A tyrosine sits on a helix of our target, a bacterial HMA domain-containing protein, offering a binder both an aromatic ring and a hydroxyl group. Beside it lie a proline in a loop and the edge of a strand. Our binder is a nanobody, with residues numbered sequentially along each chain rather than by an antibody scheme. The structures and the direction of every binding change are computed, with no measurement to confirm them.

Here is the target: MKSIVLALATALTATAAWAGEQTVIVEVTGLTCPSCPYIAADAIKSLETVQILEVDYDAAAQLARYTVTYDDDVTSAAAVATASDGFGYPGRIVGDDGS

And here is the starting nanobody: QVQLVESGGGLVQAGGSLRLSCAASGRSISDFSNGWFRQAPGKEREIVGAIDGDGIIKYYADSVRGRVTISRDYAQNTVYLQMNSLKPEDTAVYYCAASSSDSGGDWISEEEYDYWGQGTQVTVSS

Here is the predicted structure of the unmutated complex.
């Protein structure tokens, strides 16, 4: 009776193209204001397949570290890293990224 | 109408850990930004940390960075402040706050917060 065969809900987590999925940490600088990390986040999210999992905003250092996933068949670490440059928020790949 | 109720404060030894809880009612915590503030005796209230409405962007004040973590439990509609490596200077009344506006503004300023809890005392003995 307690047949919990609704494990099909877990199958939905595998619909992304995981074979090409990469995770990187992008350090974005120039974030001189409390709204700046949102502006940079919007720029990064504008890229196809890109998702932001977490952002650690360090206001004193005027930087934030964005934990970002993307499909490397569609976009690249370089594109993700530079997505916010045009707003004056330079980015670079740091830490244990999608190697 | 949002109501915030803090709990988890108390007396703890230096070097210890404490987790504060902020149970929200009236609206989902996903609808607003949450902040933790503290006021030590004789000092102005200061931000400890904040988390945006989506639960993605986190901020921590320099005085606590690396020692505190804000987290949320959507199912319990509760925001947590985990504090580790506590020091006597962390002694204060800790307040949970929520902003009804989206997180695009000055969400680390206490003026952006519309709803406040009653406060919970944290005392760190040396």
């Amino acid at each position: 009776m307690k047949s919990i065969v609704l494990a099909l809900a877990t199958a939905l987590t595998a619909t992304a193209a995981w074979a090409g999925e990469q995770t990187v940490i992008v350090e974005v600088t120039g974030l001189t204001c409390p709204s700046c990390p949102y502006i940079a986040a919007d720029a990064i999210k504008s890229l196809e397949t890109v998702q932001i999992l977490e952002v650690d905003y360090d206001a004193a250092a005027q930087l934030a570290r964005y934990t970002v996933t993307y499909d490397d068949d569609v976009t690249s670490a370089a594109a993700v890293a530079t997505a916010s440059d045009g707003f004056g928020y330079p980015g670079r790949i740091v830490g244990d990224d999608g190697s | 109408q949002v109501q915030l109720v803090e709990s988890g404060g108390g007396l703890v030894q230096a070097g210890g850990s404490l987790r504060l809880s902020c149970a929200a009612s009236g609206r989902s915590i996903s609808d607003f930004s949450n902040g933790w503030f503290r006021q030590a005796p004789g000092k102005e209230r200061e931000i400890v940390g904040a988390i945006d409405g989506d639960g993605i962007i986190k901020y921590y004040a320099d005085s606590v960075r690396g020692r505190v973590t804000i987290s949320r439990d959507y199912a319990q509609n509760t925001v947590y402040l985990q504090m580790n490596s506590l020091k006597p200077e962390d002694t204060a009344v800790y307040y949970c706050a929520a902003s009804s506006s989206d997180s695009g503004g000055d969400w680390i300023s206490e003026e952006e917060y519309d709803y406040w809890g009653q406060g919970t005392q944290v005392t760190v003995s040396s």

That tyrosine is target Y38, and the nanobody meets it with D52 and I57 from CDR2, and S103 and W107 from CDR3. Binder W107 and I108 lie against the proline, target P34. Along the strand, binder I56 and K58 form backbone hydrogen bonds with target V55, K58 also bonds to the backbone of target Y57, and binder Y59 rests on target Y57 and A59. Each round mutates the current lead, the best nanobody so far, and is judged against it.

We begin with I57→V + Y59→K + S103→R + D106→N, which is predicted to bind far worse. The model cannot place this variant reliably, so we know only what was there before: binder I57 and S103 against target Y38, Y59 on the strand, and D106 grazing target P34. Adding positive charge while removing an aromatic ring may be costly, but the causes cannot be separated. We keep the starting design.

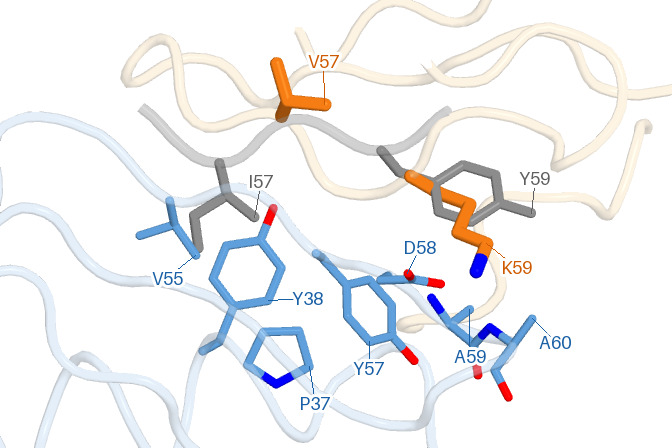
Binder I57→V and Y59→K, laid onto the earlier pose near target Y38, V55, Y57 and A59, with old side chains gray, new ones orange and target residues blue. Here and below, any dashes link polar atoms that lie close in one sampled model; the description keeps to bonds found in a majority of the models.

Round two tries G104→Y + I108→L in CDR3, and predicted binding is better. Glycine, with no side chain, only brushed target S35 and Y38. Tyrosine lies against both and hydrogen-bonds to target D42, while leucine keeps isoleucine's contact with target P34. The new ring is the likelier explanation, though it is not tested alone. This becomes the current lead.

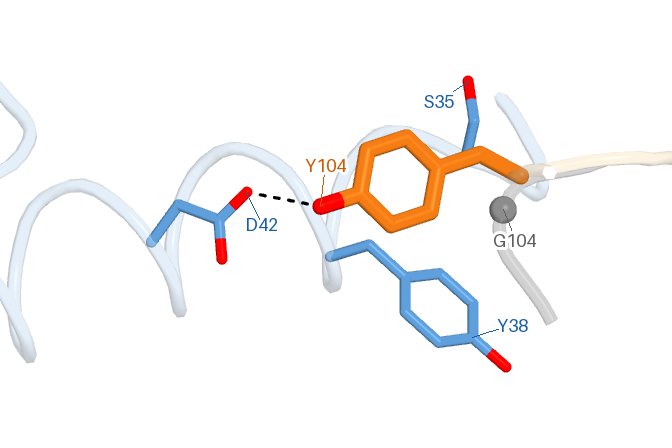
Binder G104→Y beside target S35, Y38 and D42.

With I56→M + Y104→F, the nanobody is predicted to bind much worse. Phenylalanine lacks the hydroxyl that bonded to target D42, and it also leaves target Y38, keeping only S35. Methionine preserves the backbone bond but shifts its packing from target E54 to V55. Binder W107 loses its packing on target P34 too, so the damage may extend beyond the hydroxyl. We discard both mutations.

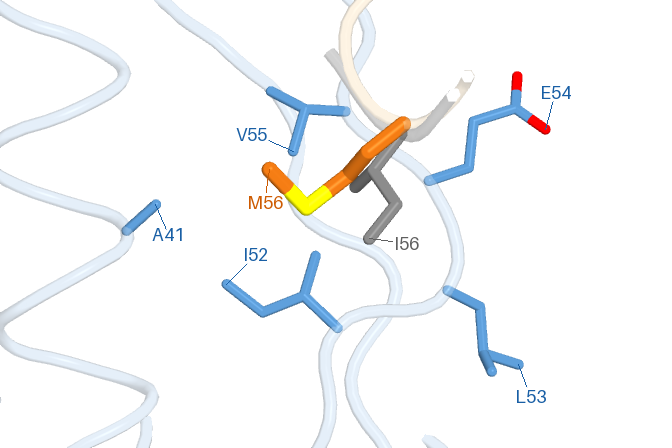
Binder I56→M near target I52, E54 and V55.

Next comes S33→I + S99→N + D102→G + S103→Y, a set predicted to bind better. Binder position 103, which has no steady contact in the current lead, now sets a ring against target Y38. I33 in CDR1 just reaches that same residue, while N99 and G102 make no lasting contact. Binder W107 gains target Y57, although Y104 gives up its packing on Y38 and its bond to D42. Ring against ring plausibly helps, and all four mutations carry forward.

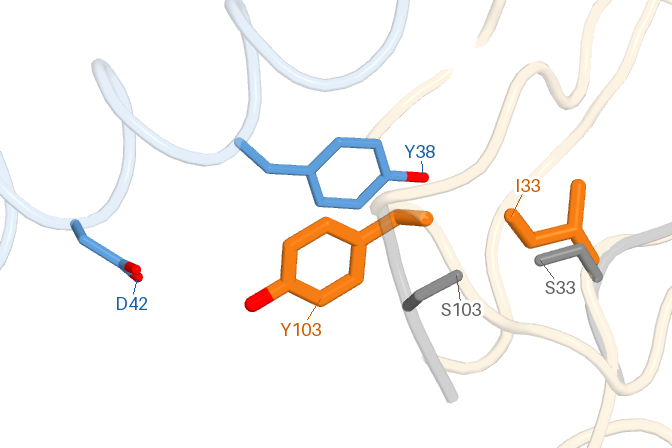
Binder S103→Y and S33→I near target Y38 and D42, with the old binder laid onto the new pose.

Round five, I57→F + Y59→E, gives far worse predicted binding. Phenylalanine reaches beyond target Y38 and V55 to P37 and A41, yet binder D52 and Y103 come off Y38, and W107 loses its hydrogen bond to target P34. The larger ring may be crowding its neighbors. Glutamate, meanwhile, drops target A59 and brings negative charge toward an already acidic strand. The current lead stays.

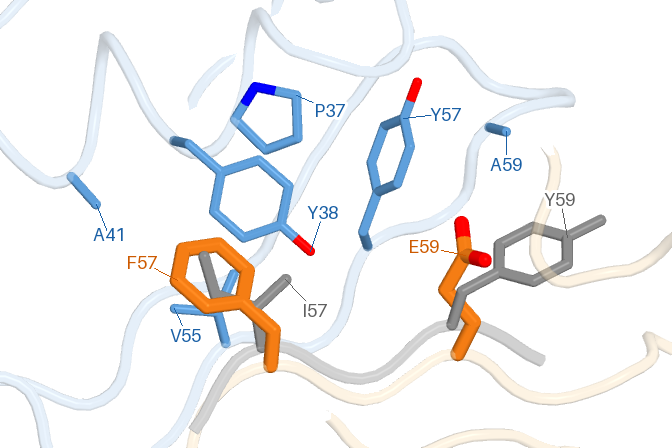
Binder I57→F and Y59→E among target P37, Y38, A41, V55, Y57 and A59.

The combination I33→S + Y103→S + Y104→G + D106→N is predicted to bind worse. Both added tyrosines are gone. Serine 103 still meets target Y38, but with less surface to offer, and position 33 loses its light touch there. Asparagine 106 only skims target P34, where aspartate had settled, and binder W107 leaves target Y57. Thinner coverage is a reasonable explanation, and we keep none of it.

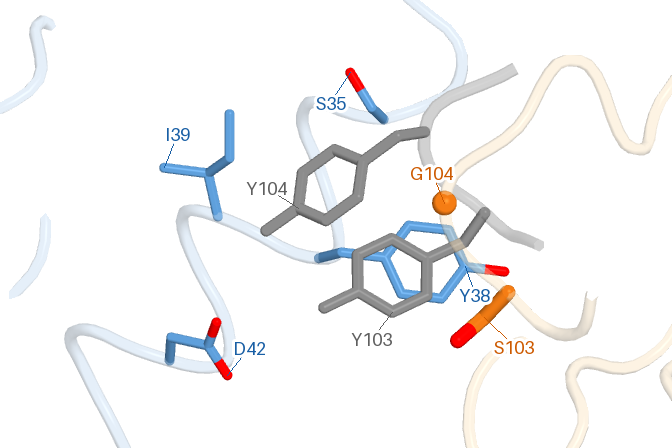
Binder Y103→S and Y104→G near target S35, Y38 and D42.

Round seven takes just Y103→S + D106→N, and the prediction is again for worse binding. Serine makes no steady contact, and asparagine loosens the contact with target P34. Binder Y104 moves onto target Y38 and binder K58 gains a salt bridge to target E54, apparently without making up the difference. This suggests that Y103 is useful, although D106→N could share the blame. The current lead holds.

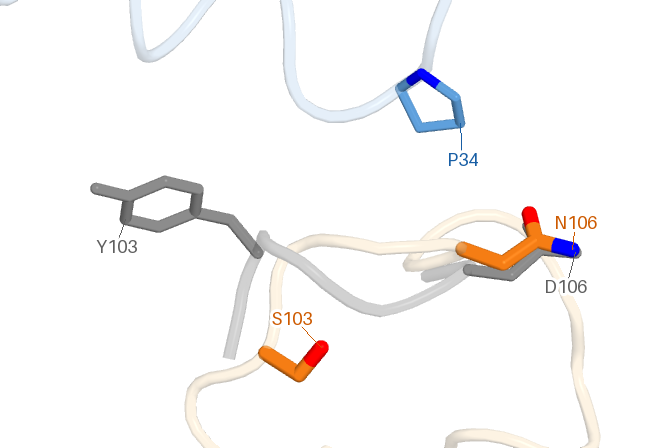
Binder Y103→S and D106→N with target P34, the old binder laid onto the new pose.

For D52→N + I56→V in CDR2, predicted binding is about the same. Asparagine has nearly the shape of aspartate and still lies against target Y38. Valine, branched like isoleucine, keeps both the packing on target E54 and the backbone bond to V55. These close substitutes seem tolerated together, but we do not adopt them.

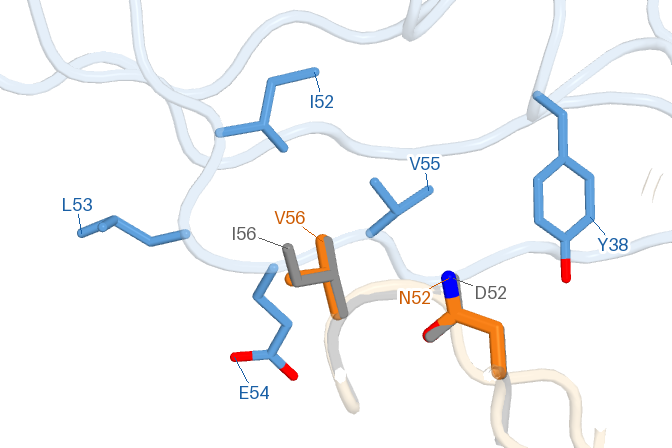
Binder I56→V and D52→N near target Y38, E54 and V55.

Now I56→Y + W107→V + L108→M, which is expected to bind far worse. No trustworthy arrangement emerges. Binder W107 had spanned target P34, Y38 and Y57 while hydrogen-bonding to the backbone of P34, and a valine side chain has neither that reach nor a donor. That is a likely cost, though the bulkier residue on the strand and the methionine by the proline may contribute. The variant is dropped.

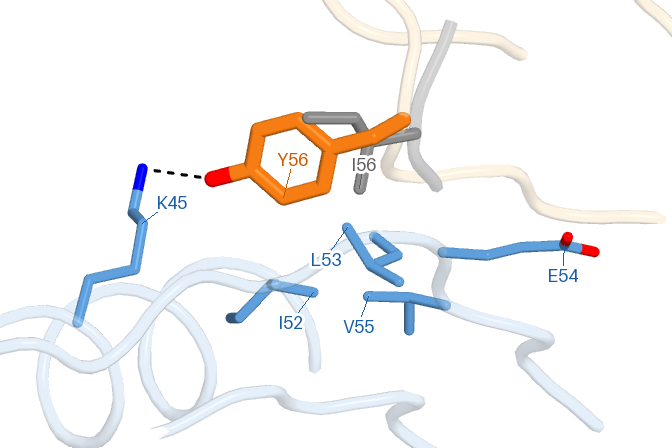
Binder I56→Y beside target I52, L53, E54 and V55.

Round ten brings D52→I + G105→R + D106→I + W107→T, and the modelled binding is much worse. Again we have no dependable structure to read. The mutations rewrite a stretch of CDR3 that faced target P34, remove the tryptophan, and take away a polar neighbor of target Y38. Any of these could matter, and the current lead is unchanged.

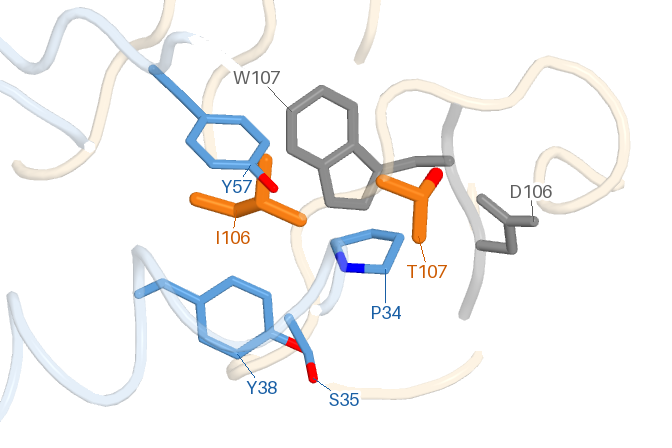
Binder W107→T and D106→I near target P34, S35, Y38 and Y57.

The prediction for I57→M + W107→I + L108→V is far worse binding. Here we can see the nanobody shift. Methionine keeps target Y38 and V55, but isoleucine 107 sits on target S35 and Y38, abandoning P34 and Y57, and valine 108 scarcely reaches P34. Binder I56 and K58 both lose their backbone bonds to target V55. I infer that the tryptophan helps hold the whole interface in register. We stay with the current lead.

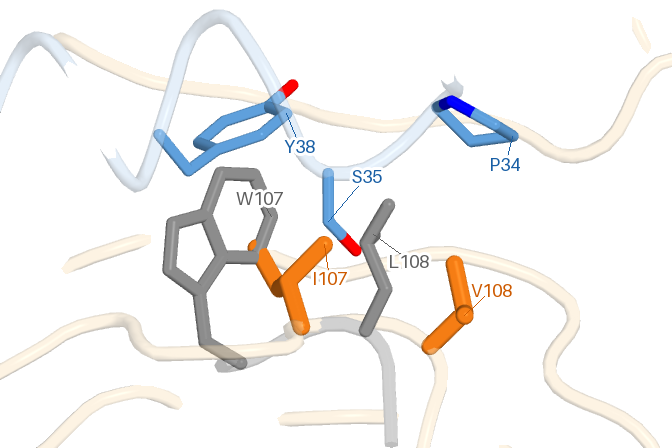
Binder W107→I and L108→V near target P34, S35 and Y38, with the old binder laid onto the new pose.

In round twelve, I56→P + Y59→L + Y103→H is predicted to bind far worse, and its placement is uncertain. Proline restricts the backbone and has no amide hydrogen, which could disturb the pairing with target V55. The tyrosines that covered target Y57 and A59 on one side, and Y38 on the other, are replaced as well. Nothing carries forward.

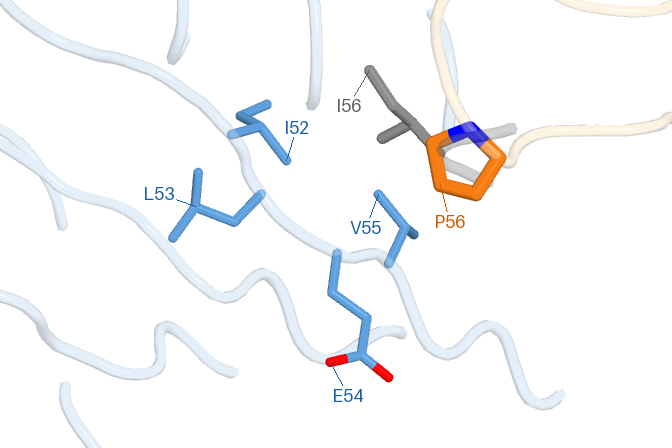
Binder I56→P beside target I52, L53, E54 and V55.

Then we have I57→V + S101→R + S109→A, with better binding predicted. Valine keeps isoleucine's contacts with target Y38 and V55, and binder D52 gains a hydrogen bond to Y38. Positions 101 and 109 have no steady contact before or after. Perhaps the smaller side chain lets the target tyrosine settle toward the aspartate, though indirect effects from CDR3 remain possible. Valine's presence in round one evidently did not rule it out. This is the new current lead.

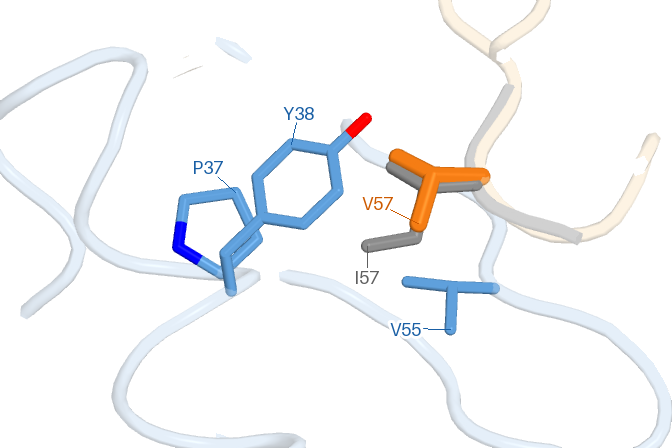
Binder I57→V against target P37, Y38 and V55.

Reverting two positions, V57→I + Y103→S, is predicted to make binding worse. Isoleucine touches the same target residues as valine, but the bond from binder D52 to target Y38 disappears, which fits the idea that valine makes room for it. Serine also gives up the ring's contact with Y38. Either loss could be responsible, so V57 and Y103 both stay.

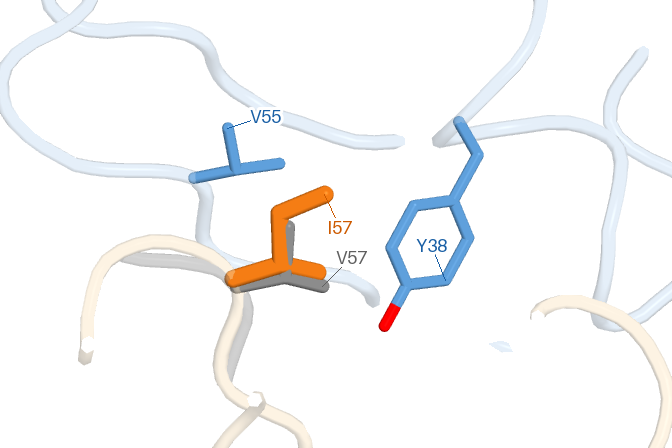
Binder V57→I against target Y38 and V55.

Round fifteen tests D52→Y + Y103→P, and the computed result is far worse binding. Both new residues still touch target Y38, but the hydrogen bond from position 52 is gone. A bulky ring may fit poorly there, and proline may distort CDR3; the contacts alone do not explain so large a drop. We reject the pair.

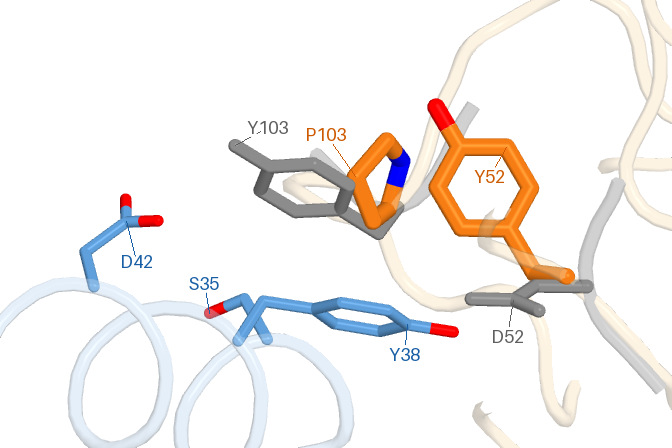
Binder Y103→P and D52→Y near target S35, Y38 and D42.

With D52→R + Y59→K + Y103→F + G105→L, we again expect much worse binding, and the model settles on no convincing complex. The aspartate bonded to target Y38 becomes long and positive, the ring on target Y57 and A59 is removed, and a glycine near target P34 gains bulk. Amid all that, we cannot judge phenylalanine at 103. The current lead remains.

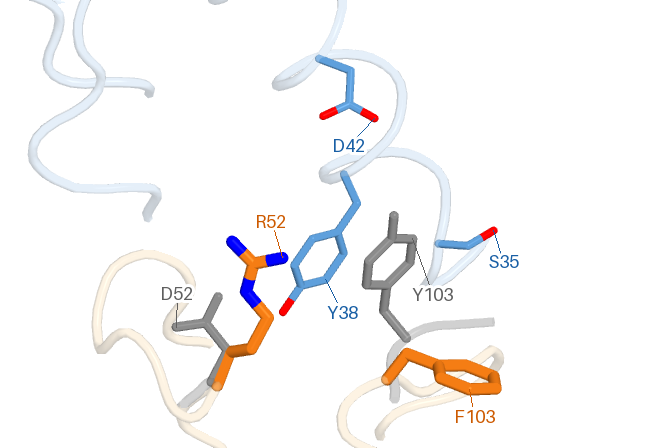
Binder Y103→F and D52→R, laid onto the earlier pose near target S35, Y38 and D42.

The pair Y59→I + Y103→T is predicted to bind far worse. There is no reliable pose, but the chemistry is suggestive: flat rings give way to short, branched side chains, one over target Y57 and A59 and the other at Y38. Being hydrophobic or carrying a hydroxyl may not make up for a ring's reach. We retain both tyrosines.

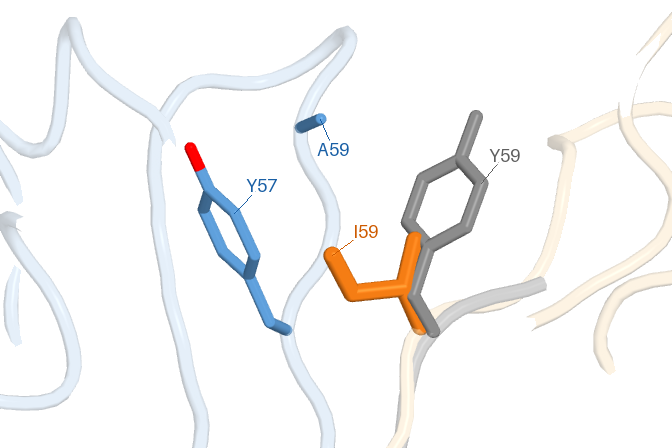
Binder Y59→I beside target Y57 and A59.

In round eighteen, V57→L + G105→Y + D106→N makes predicted binding far worse. Leucine adds target P37, but tyrosine 105 only grazes target P34 and S35, and asparagine loses even a light touch on P34. Binder D52 loses its bond to target Y38, Y103 leaves that residue, and W107 leaves target Y57. Binder Y104 and L108 step into those packing roles, seemingly as poor substitutes. The current lead stands.

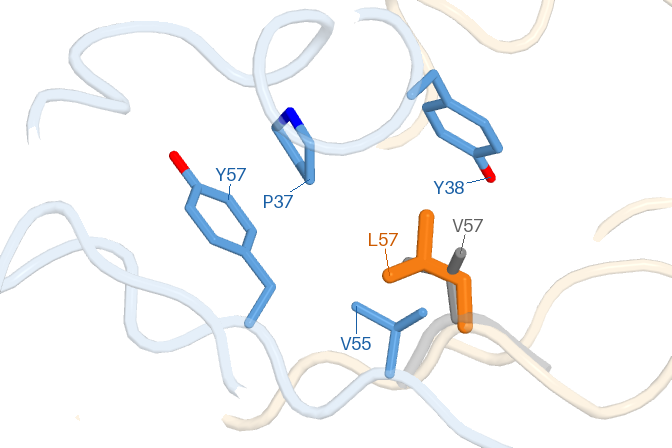
Binder V57→L among target P37, Y38, V55 and Y57.

Round nineteen changes CDR2 with D52→G + I56→Y + V57→P + Y59→L, and it is predicted to bind far worse. The model offers no credible docking. Glycine removes the side chain bonded to target Y38, proline lands amid the segment paired with target V55, and both flanking positions change shape. We cannot single out a cause, and the variant is set aside.

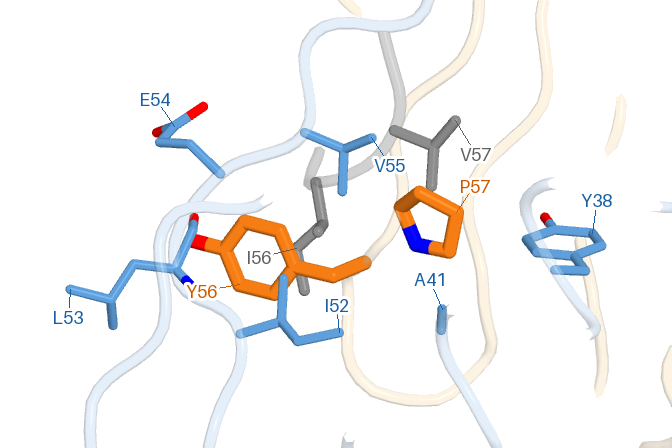
Binder I56→Y and V57→P near target Y38, E54 and V55.

So the best design comes from round thirteen. It carries S33→I + I57→V + S99→N + S101→R + D102→G + S103→Y + G104→Y + I108→L + S109→A and is predicted to bind far better than the start, with a confidently modelled interface.

Here is its sequence: QVQLVESGGGLVQAGGSLRLSCAASGRSISDFINGWFRQAPGKEREIVGAIDGDGIVKYYADSVRGRVTISRDYAQNTVYLQMNSLKPEDTAVYYCAANSRGYYGDWLAEEEYDYWGQGTQVTVSS

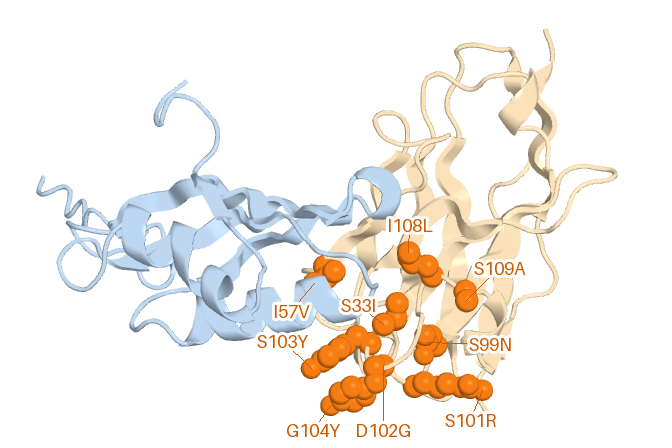
The whole final complex, with the target pale blue, the binder pale orange and side chains that differ from the start as orange spheres.

What does this target want from a binder? Around target Y38, the predictions favor a small polar residue at binder 52, a compact valine at 57 and a tyrosine at 103. They favor tryptophan at binder 107, bridging target P34, Y38 and Y57, with leucine at 108 against the proline. Tyrosine at 104 arrives with a predicted gain, though its early bond to target D42 does not last.

Along the strand, they favor a branched aliphatic residue at binder 56, intact backbone pairing through 56 and 58, and tyrosine at 59 over target Y57 and A59. Binder K58 and framework R65 form salt bridges with target E54 and D56, though neither is ever mutated.

They disfavor replacing binder Y59 or W107, adding bulk at 52, 56, 57 or 105, and putting proline into the contacting segments. Since every mutation came with others, these are patterns across variants rather than isolated effects. Within that limit, the predictions favor preserving the strand pairing while fitting side chains closely around target Y38, without crowding it.